# Editing a minibinder against a Micromonospora pentapeptide repeat protein

The target was a pentapeptide repeat-containing protein from Micromonospora.

Target sequence: GGADRRGAHLLGVDLRRVDLRRANLRGALLIGADLRGADLSLADVTGADLRGADLRGADLRRTLFLHQTQLDAARGDAHTGLPQTLTRPAHWTALPLTPVRQPARSPARRGRRR

Starting binder: MSEGELSLEELEEVLRLFADEEYLEDLVRRLGSPRAVRREVAKATAMLEEAGEPLSPREQRRLRRTVRRAERRNRRAMRRIERRYRR

Folding the sequences together gives this model.
Amino acid sequence: GGADRRGAHLLGVDLRRVDLRRANLRGALLIGADLRGADLSLADVTGADLRGADLRGADLRRTLFLHQTQLDAARGDAHTGLPQTLTRPAHWTALPLTPVRQPARSPARRGRRR
Amino acid sequence: MSEGELSLEELEEVLRLFADEEYLEDLVRRLGSPRAVRREVAKATAMLEEAGEPLSPREQRRLRRTVRRAERRNRRAMRRIERRYRR
């Protein structure tokens, strides 16, 4: 806890279940980082880039300066703890998708929500 | 700490950052204006006080005092930053 990672380049880094309490993540590049189960209580994420970061099971309920756009760019699930002022992105409830981008297959394909 | 929630010491440490001029200057650069920083710090301060709900009544009173002190110091620091921001 309390780590100073301001502006850190953490692209694709495995941070699963890491204690990031009070971490200074201002401006950190967390693109594609694996944050599953991480504790981000009191971490400062001002300006951090969370595109493609995996927040499933992470605790962000008390994370400082988290914005909706950062969540919208990330992946999470029903177990991701969020501040009460933010909305769980709708795409977090979609069925798991393969990581490979697929050409449009069938527009009528059954959509599973879980 | 019985619940695994945030300790008084952790909350006070963050509140001290909200009065730290170097920290606040960095927030201004990232959020774009002193006004945005004042708004966001006020929201975070309220959240920190709420996070103290599991603390003992004695610790809650101490947190309240620390919050009020941090708010005063934040106002002073932000005024200094605003003067430099307009240079």

All structures and outcomes below came from computation, and none was measured in an experiment.

## Round 1: E13H+L27F+M47Q

In the starting binder, which was the first reference, E13 formed a salt bridge with target R22, L27 rested against target T46 and F65, and M47 lay against target R62. The three sat on helices 1, 2 and 3, respectively.

The modelled interface deteriorated sharply, and the edits were dropped. H13 still touched target R22 but without the salt bridge, F27 added contact with target R26, and Q47 had no stable partner. Binder Y23 gained hydrogen bonds to target R26, while binder V14, D26 and L31 each lost a contact. Losing charge pairs may have hurt, but no single edit could be blamed.

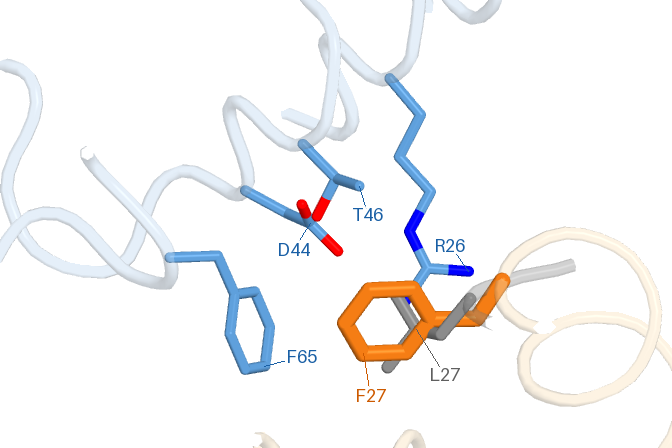
L27F with target R26, D44, T46 and F65, showing the old side chain in gray, the new one in orange and target residues in blue. Only one of the repeated predictions is pictured each time, with dashes for its possible hydrogen bonds; only those that persist from model to model count as bonds in the text.

## Round 2: E10K

Binder E10, on helix 1, formed salt bridges with target R21 and R22. With lysine there, the design scored far below the reference, and the model could not place it reliably. The likely cause was a positive charge facing two arginines that had previously paired with an acid.

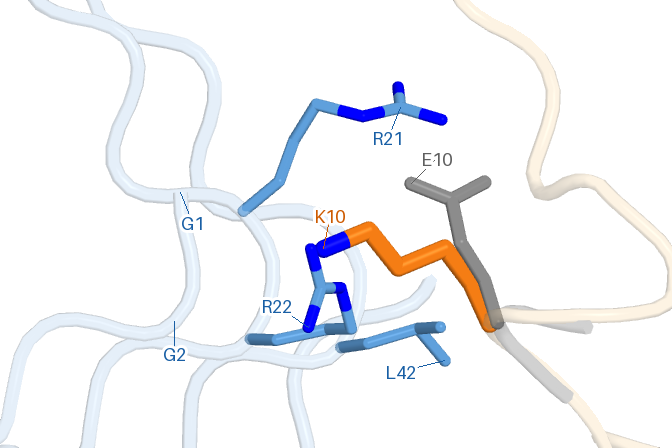
E10K overlaid on the reference pose, with target G1, G2, R21, R22 and L42.

## Round 3: S2P+R30G+E82D

Binder S2, in the N-terminal loop, and E82, on helix 4, had no lasting target contacts. R30, on helix 2, lay against target R26 and T46, despite sharing the arginine's charge.

This combination was a poorer predicted binder. G30 only grazed target T46, and binder A44 lost contact with target F65. Glycine removes packing surface and tends to destabilize helices, which made R30G a plausible cause, though it was not tested alone.

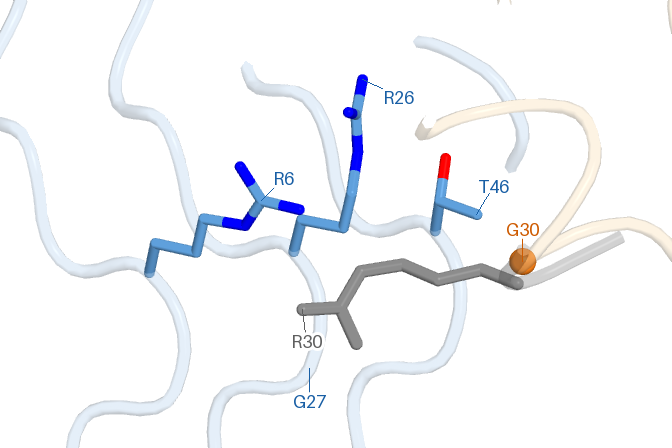
R30G with target R6, R26, G27 and T46.

## Round 4: A44E

The small side chain of binder A44, on helix 3, touched target F65. Glutamate improved the modelled interface, and this design became the reference.

E44 reached both target L64 and F65 and hydrogen-bonded to the F65 backbone. No salt bridge appeared, so the benefit probably came from how this longer polar side chain fitted the target loop.

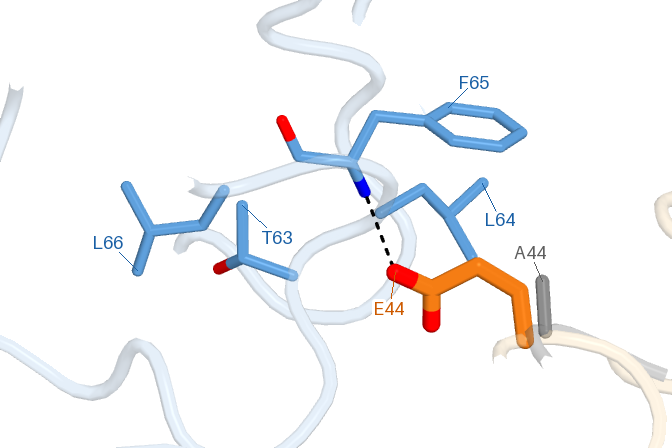
A44E with target T63, L64, F65 and L66.

## Round 5: L6P

Binder L6 sat in the loop before helix 1, against target L42 and R62. The proline variant scored above the reference and replaced it.

P6 kept both contacts, and neighboring binder E5 gained a salt bridge with target R62. Proline restricts backbone motion, so it may have held the loop in a shape that presented E5 to the arginine.

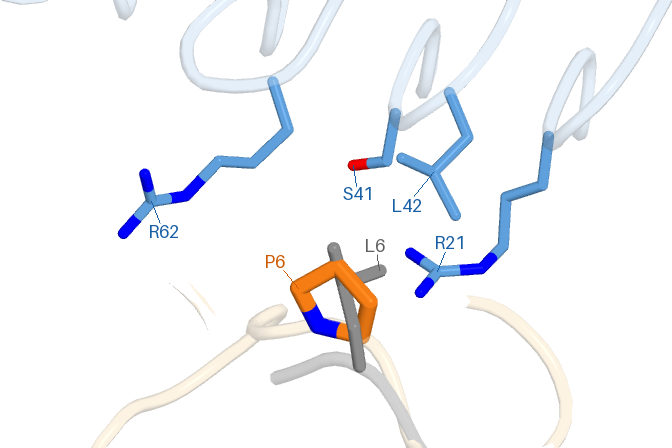
L6P with target R21, S41, L42 and R62.

## Round 6: P6R

Arginine next replaced that proline, which had rested on target L42 and R62. By the model, the result was much less likely to bind, so P6 stayed.

The new arginine found no consistent partner. Binder E5 and M47 both lost target R62, with M47 touching target T85 instead. A looser loop and repulsion from target R62 could both have contributed.

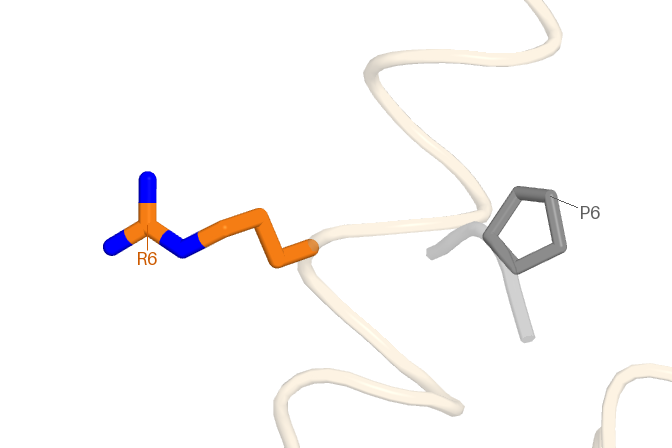
P6R, with the previous binder overlaid on the new pose.

## Round 7: E10Q+Y23A+E44K

Binder E10 paired with target R21 and R22, while Y23, on helix 2, touched target R26 and hydrogen-bonded to target D44. Binder E44 lay along target L64 and F65, bonding to the latter's backbone.

The variant fell far below the reference, and its position on the target was uncertain. Together the edits removed two acids and an aromatic ring and added a positive charge, probably a poor trade against an arginine-rich surface. Their separate effects remained unknown.

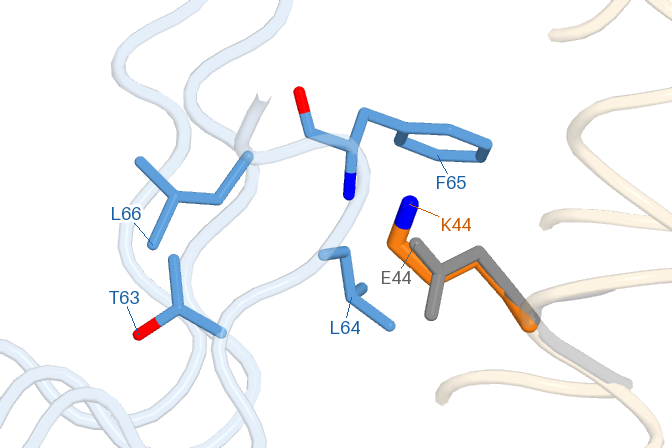
E44K overlaid on the reference pose, with target T63, L64, F65 and L66.

## Round 8: E3P

Binder E3, in the N-terminal loop, only brushed target R61. Proline left predicted binding about the same and was not kept. P3 made similarly faint contact, suggesting that this side chain contributed little.

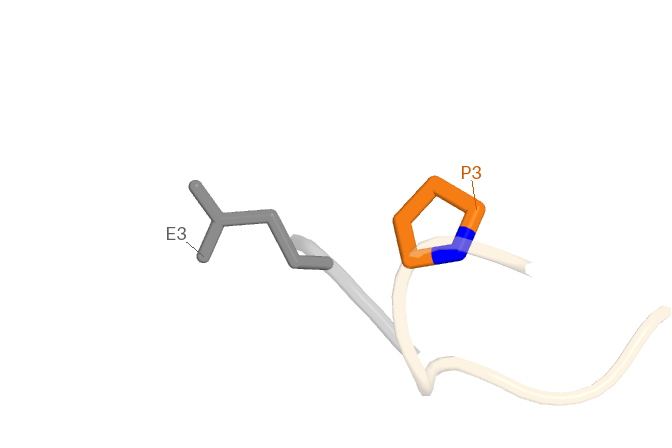
A close-up of E3P in the binder.

## Round 9: R30T+E40F+M47D

Binder R30 touched target R26 and T46. On helix 3, E40 lay against target F65 and hydrogen-bonded to target H67, while M47 met target R62.

These edits gave a much poorer predicted binder, with no dependable binding geometry. Phenylalanine could not supply E40's side-chain hydrogen bond, and threonine and aspartate were shorter and less helix-friendly than the residues they replaced. Any of these changes might have mattered.

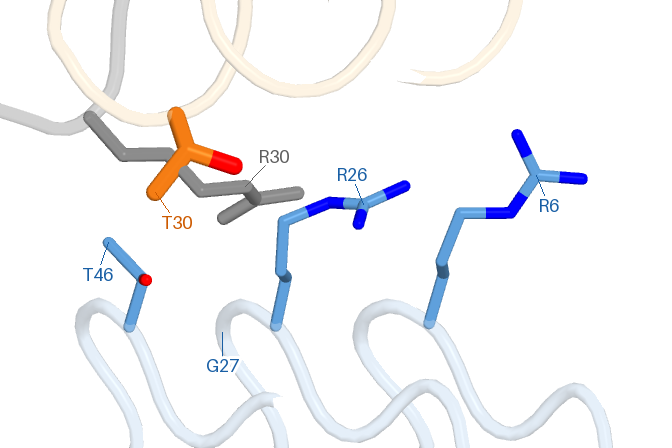
R30T with target R6, R26, G27 and T46.

## Round 10: E10F

This edit put an aromatic ring where binder E10 bridged target R21 and R22. The design scored far below the reference, and the model did not settle on a placement. Aromatic rings can stack with arginine, but here that apparently could not replace the charge pairing.

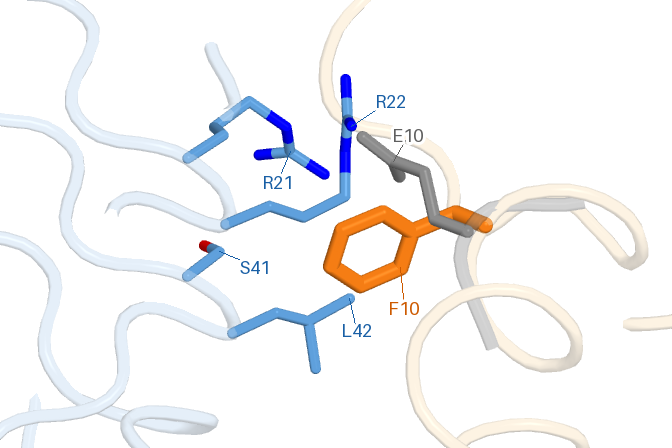
E10F overlaid on the reference pose, with target R21, R22, S41 and L42.

## Round 11: E44Y

Binder E44 contacted target L64 and F65, including the hydrogen bond to the F65 backbone. With tyrosine, the modelled interface deteriorated greatly.

Y44 nevertheless made the same kinds of contact, and the only loss was between binder V41 and target F65. The bulky ring may have disturbed nearby packing, but the contacts did not explain so large a drop.

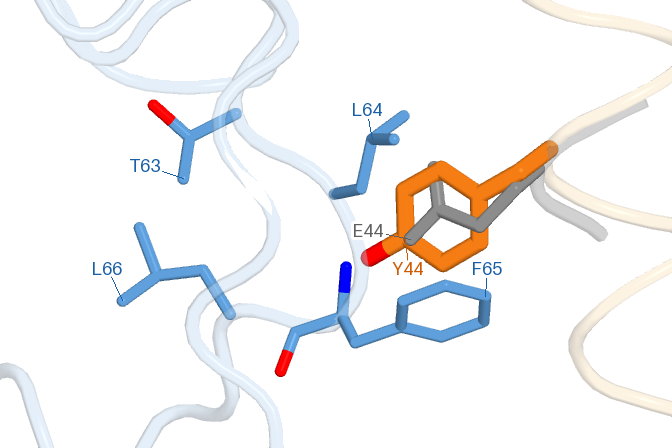
E44Y with target T63, L64, F65 and L66.

## Round 12: L11A

Binder L11, on helix 1, had only marginal contact with target L42. Trimming it to alanine made binding much less likely by the model, which produced no trustworthy arrangement of the complex.

So light a contact could hardly account for this. Leucine may instead have supported the binder's own fold, helping to position the adjacent E10.

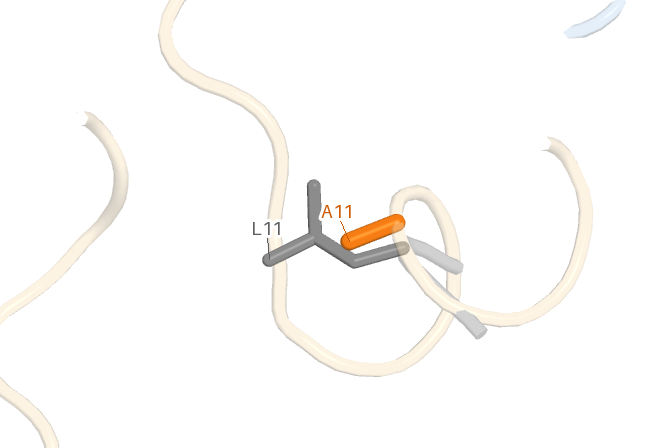
L11A overlaid on the reference pose.

## Round 13: R30N

Binder R30 leaned on target R26 and T46, with its positive charge close to target R6 and R26. The asparagine variant scored below the reference.

N30 kept both packing partners, and new hydrogen bonds joined the binder's G4 backbone to target S41 and binder Y23 to target R26. Neither these bonds nor removal of the like charge was enough. Perhaps the short, polar asparagine packed less well or weakened the helix.

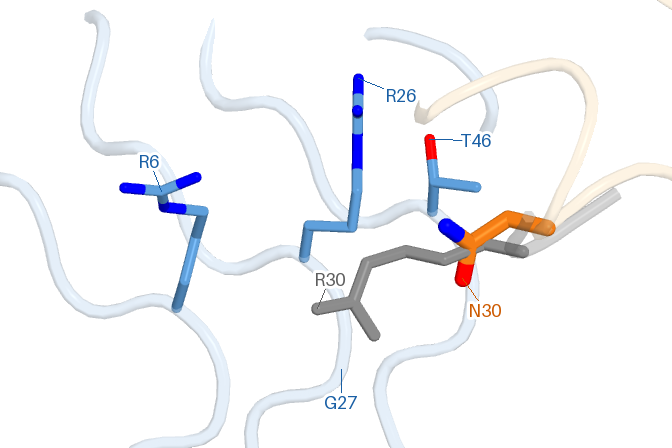
R30N with target R6, R26, G27 and T46.

## Round 14: M1P+R30L+L31M

Binder M1, at the N-terminus, had no persistent target contact. On helix 2, R30 lay against target R26 and T46, and L31 touched target T46.

This was a better predicted binder, and all three edits entered the reference. L30 retained the packing without the like charge, M31 reached target F65 as well as T46, and binder D26 gained packing against target R6. P1 remained unengaged.

Unlike glycine or asparagine, leucine could plausibly relieve repulsion while preserving bulk and helix stability. However, M31's added reach might have mattered as much, and the gain belonged to the three edits together.

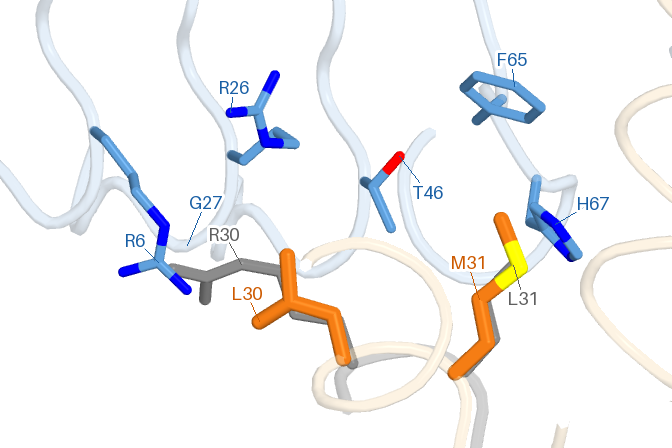
R30L+L31M with target R6, R26, G27, T46, F65 and H67.

## Round 15: G4A+R29V+L30I

Binder G4, in the loop, skimmed target R21, S41, D59 and R61. On helix 2, R29 sat near the similarly charged target R6, and L30 rested on target R26 and T46.

The variant scored far below the new reference and could not be positioned with confidence. Valine and isoleucine both branch close to the backbone, so placing them side by side may have strained the helix. An effect of G4A could not be excluded.

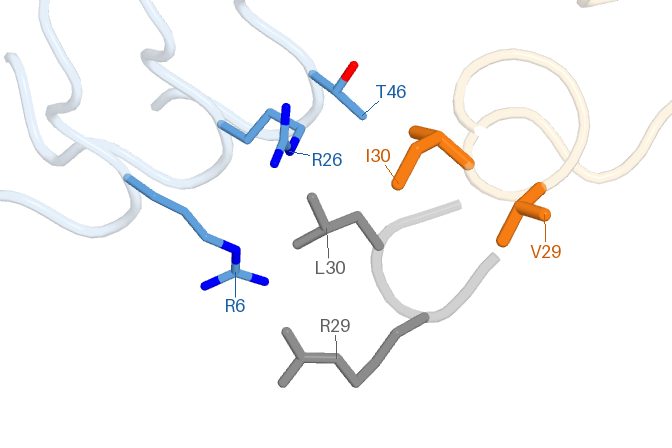
R29V+L30I overlaid on the reference pose, with target R6, R26 and T46.

## Round 16: R29L

Here binder R29 alone was changed, removing a positive charge near target R6. The result was a far poorer predicted binder with no reliable placement.

The target contacts offered no explanation. Leucine suits helices, so branching could not be the common cause of this round and the previous one. Both put a hydrophobic residue at position 29, suggesting that arginine might have been serving the binder's own structure or polar surface.

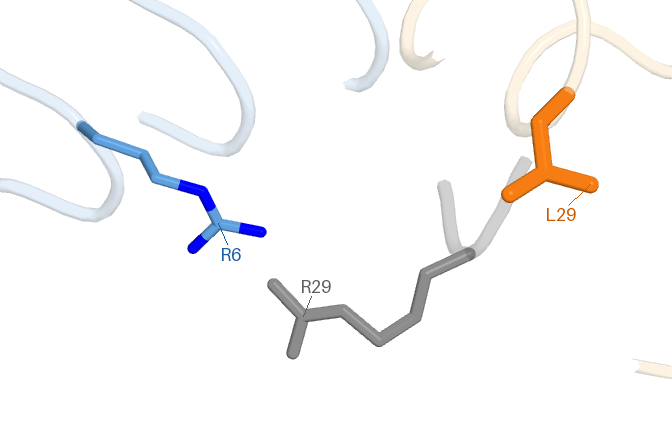
R29L overlaid on the reference pose, with target R6.

## Round 17: E10Y

Tyrosine replaced binder E10, the salt-bridge partner of target R21 and R22. The model rated this design much less likely to bind and left its orientation unresolved. Lysine, phenylalanine and tyrosine had all fared similarly as single edits, pointing to the lost negative charge as their shared problem.

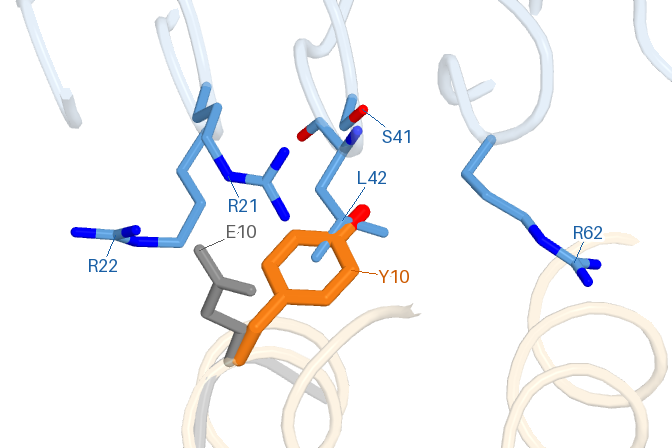
E10Y overlaid on the reference pose, with target R21, R22, S41, L42 and R62.

## Round 18: G4K

Binder G4 made only glancing contact with target R21, S41, D59 and R61. The lysine variant scored about level with the reference and was not carried forward. K4 just brushed target R21 and R61, so its charge was probably too loosely engaged to matter.

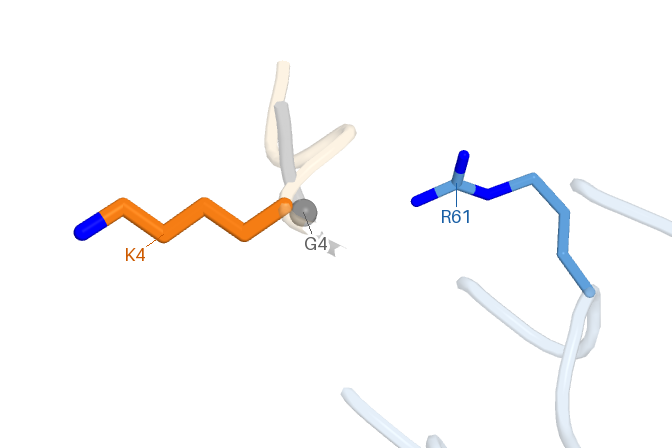
G4K with target R61.

## The resulting design

The best design was the reference from round 14, carrying M1P+L6P+R30L+L31M+A44E. It scored far above the starting binder, and its interface was predicted with confidence.

Final sequence: PSEGEPSLEELEEVLRLFADEEYLEDLVRLMGSPRAVRREVAKETAMLEEAGEPLSPREQRRLRRTVRRAERRNRRAMRRIERRYRR

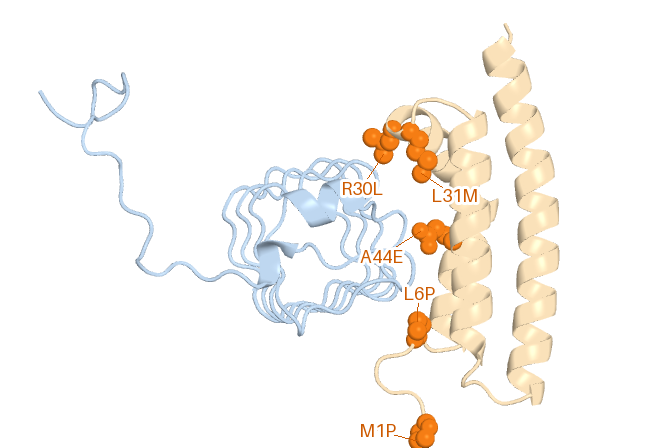
The whole final complex, with the target in pale blue, the binder in pale orange and side chains that differ from the start as orange spheres.

## What this target wants from a binder

The predictions favored acidic side chains facing the target's loop arginines. Binder E10, paired with target R21 and R22, had the clearest support. Further salt bridges joined binder E13 to target R22, binder D26 to target R6 and R26, and binder E5 to target R62, although those positions were never edited alone.

The favored design also covered target L42, T46, L64 and F65 with nonpolar side chains from binder V14, F18, L27, M31 and V41. Binder Y23 hydrogen-bonded to target D44, and M47 lay against target R62. Two single edits improved predicted binding: proline at binder position 6, beside target L42 and R62, and glutamate at 44, reaching the target F65 backbone. Leucine at 30 and methionine at 31 were favored as part of a combined change.

The predictions argued against removing the binder's acid at 10, or placing arginine at 6, tyrosine at 44, or asparagine and possibly other short residues at 30. They also favored keeping binder L11 and R29, however dispensable their target contacts looked. Loop positions 3 and 4 each tolerated the single edit tried there, without a predicted gain.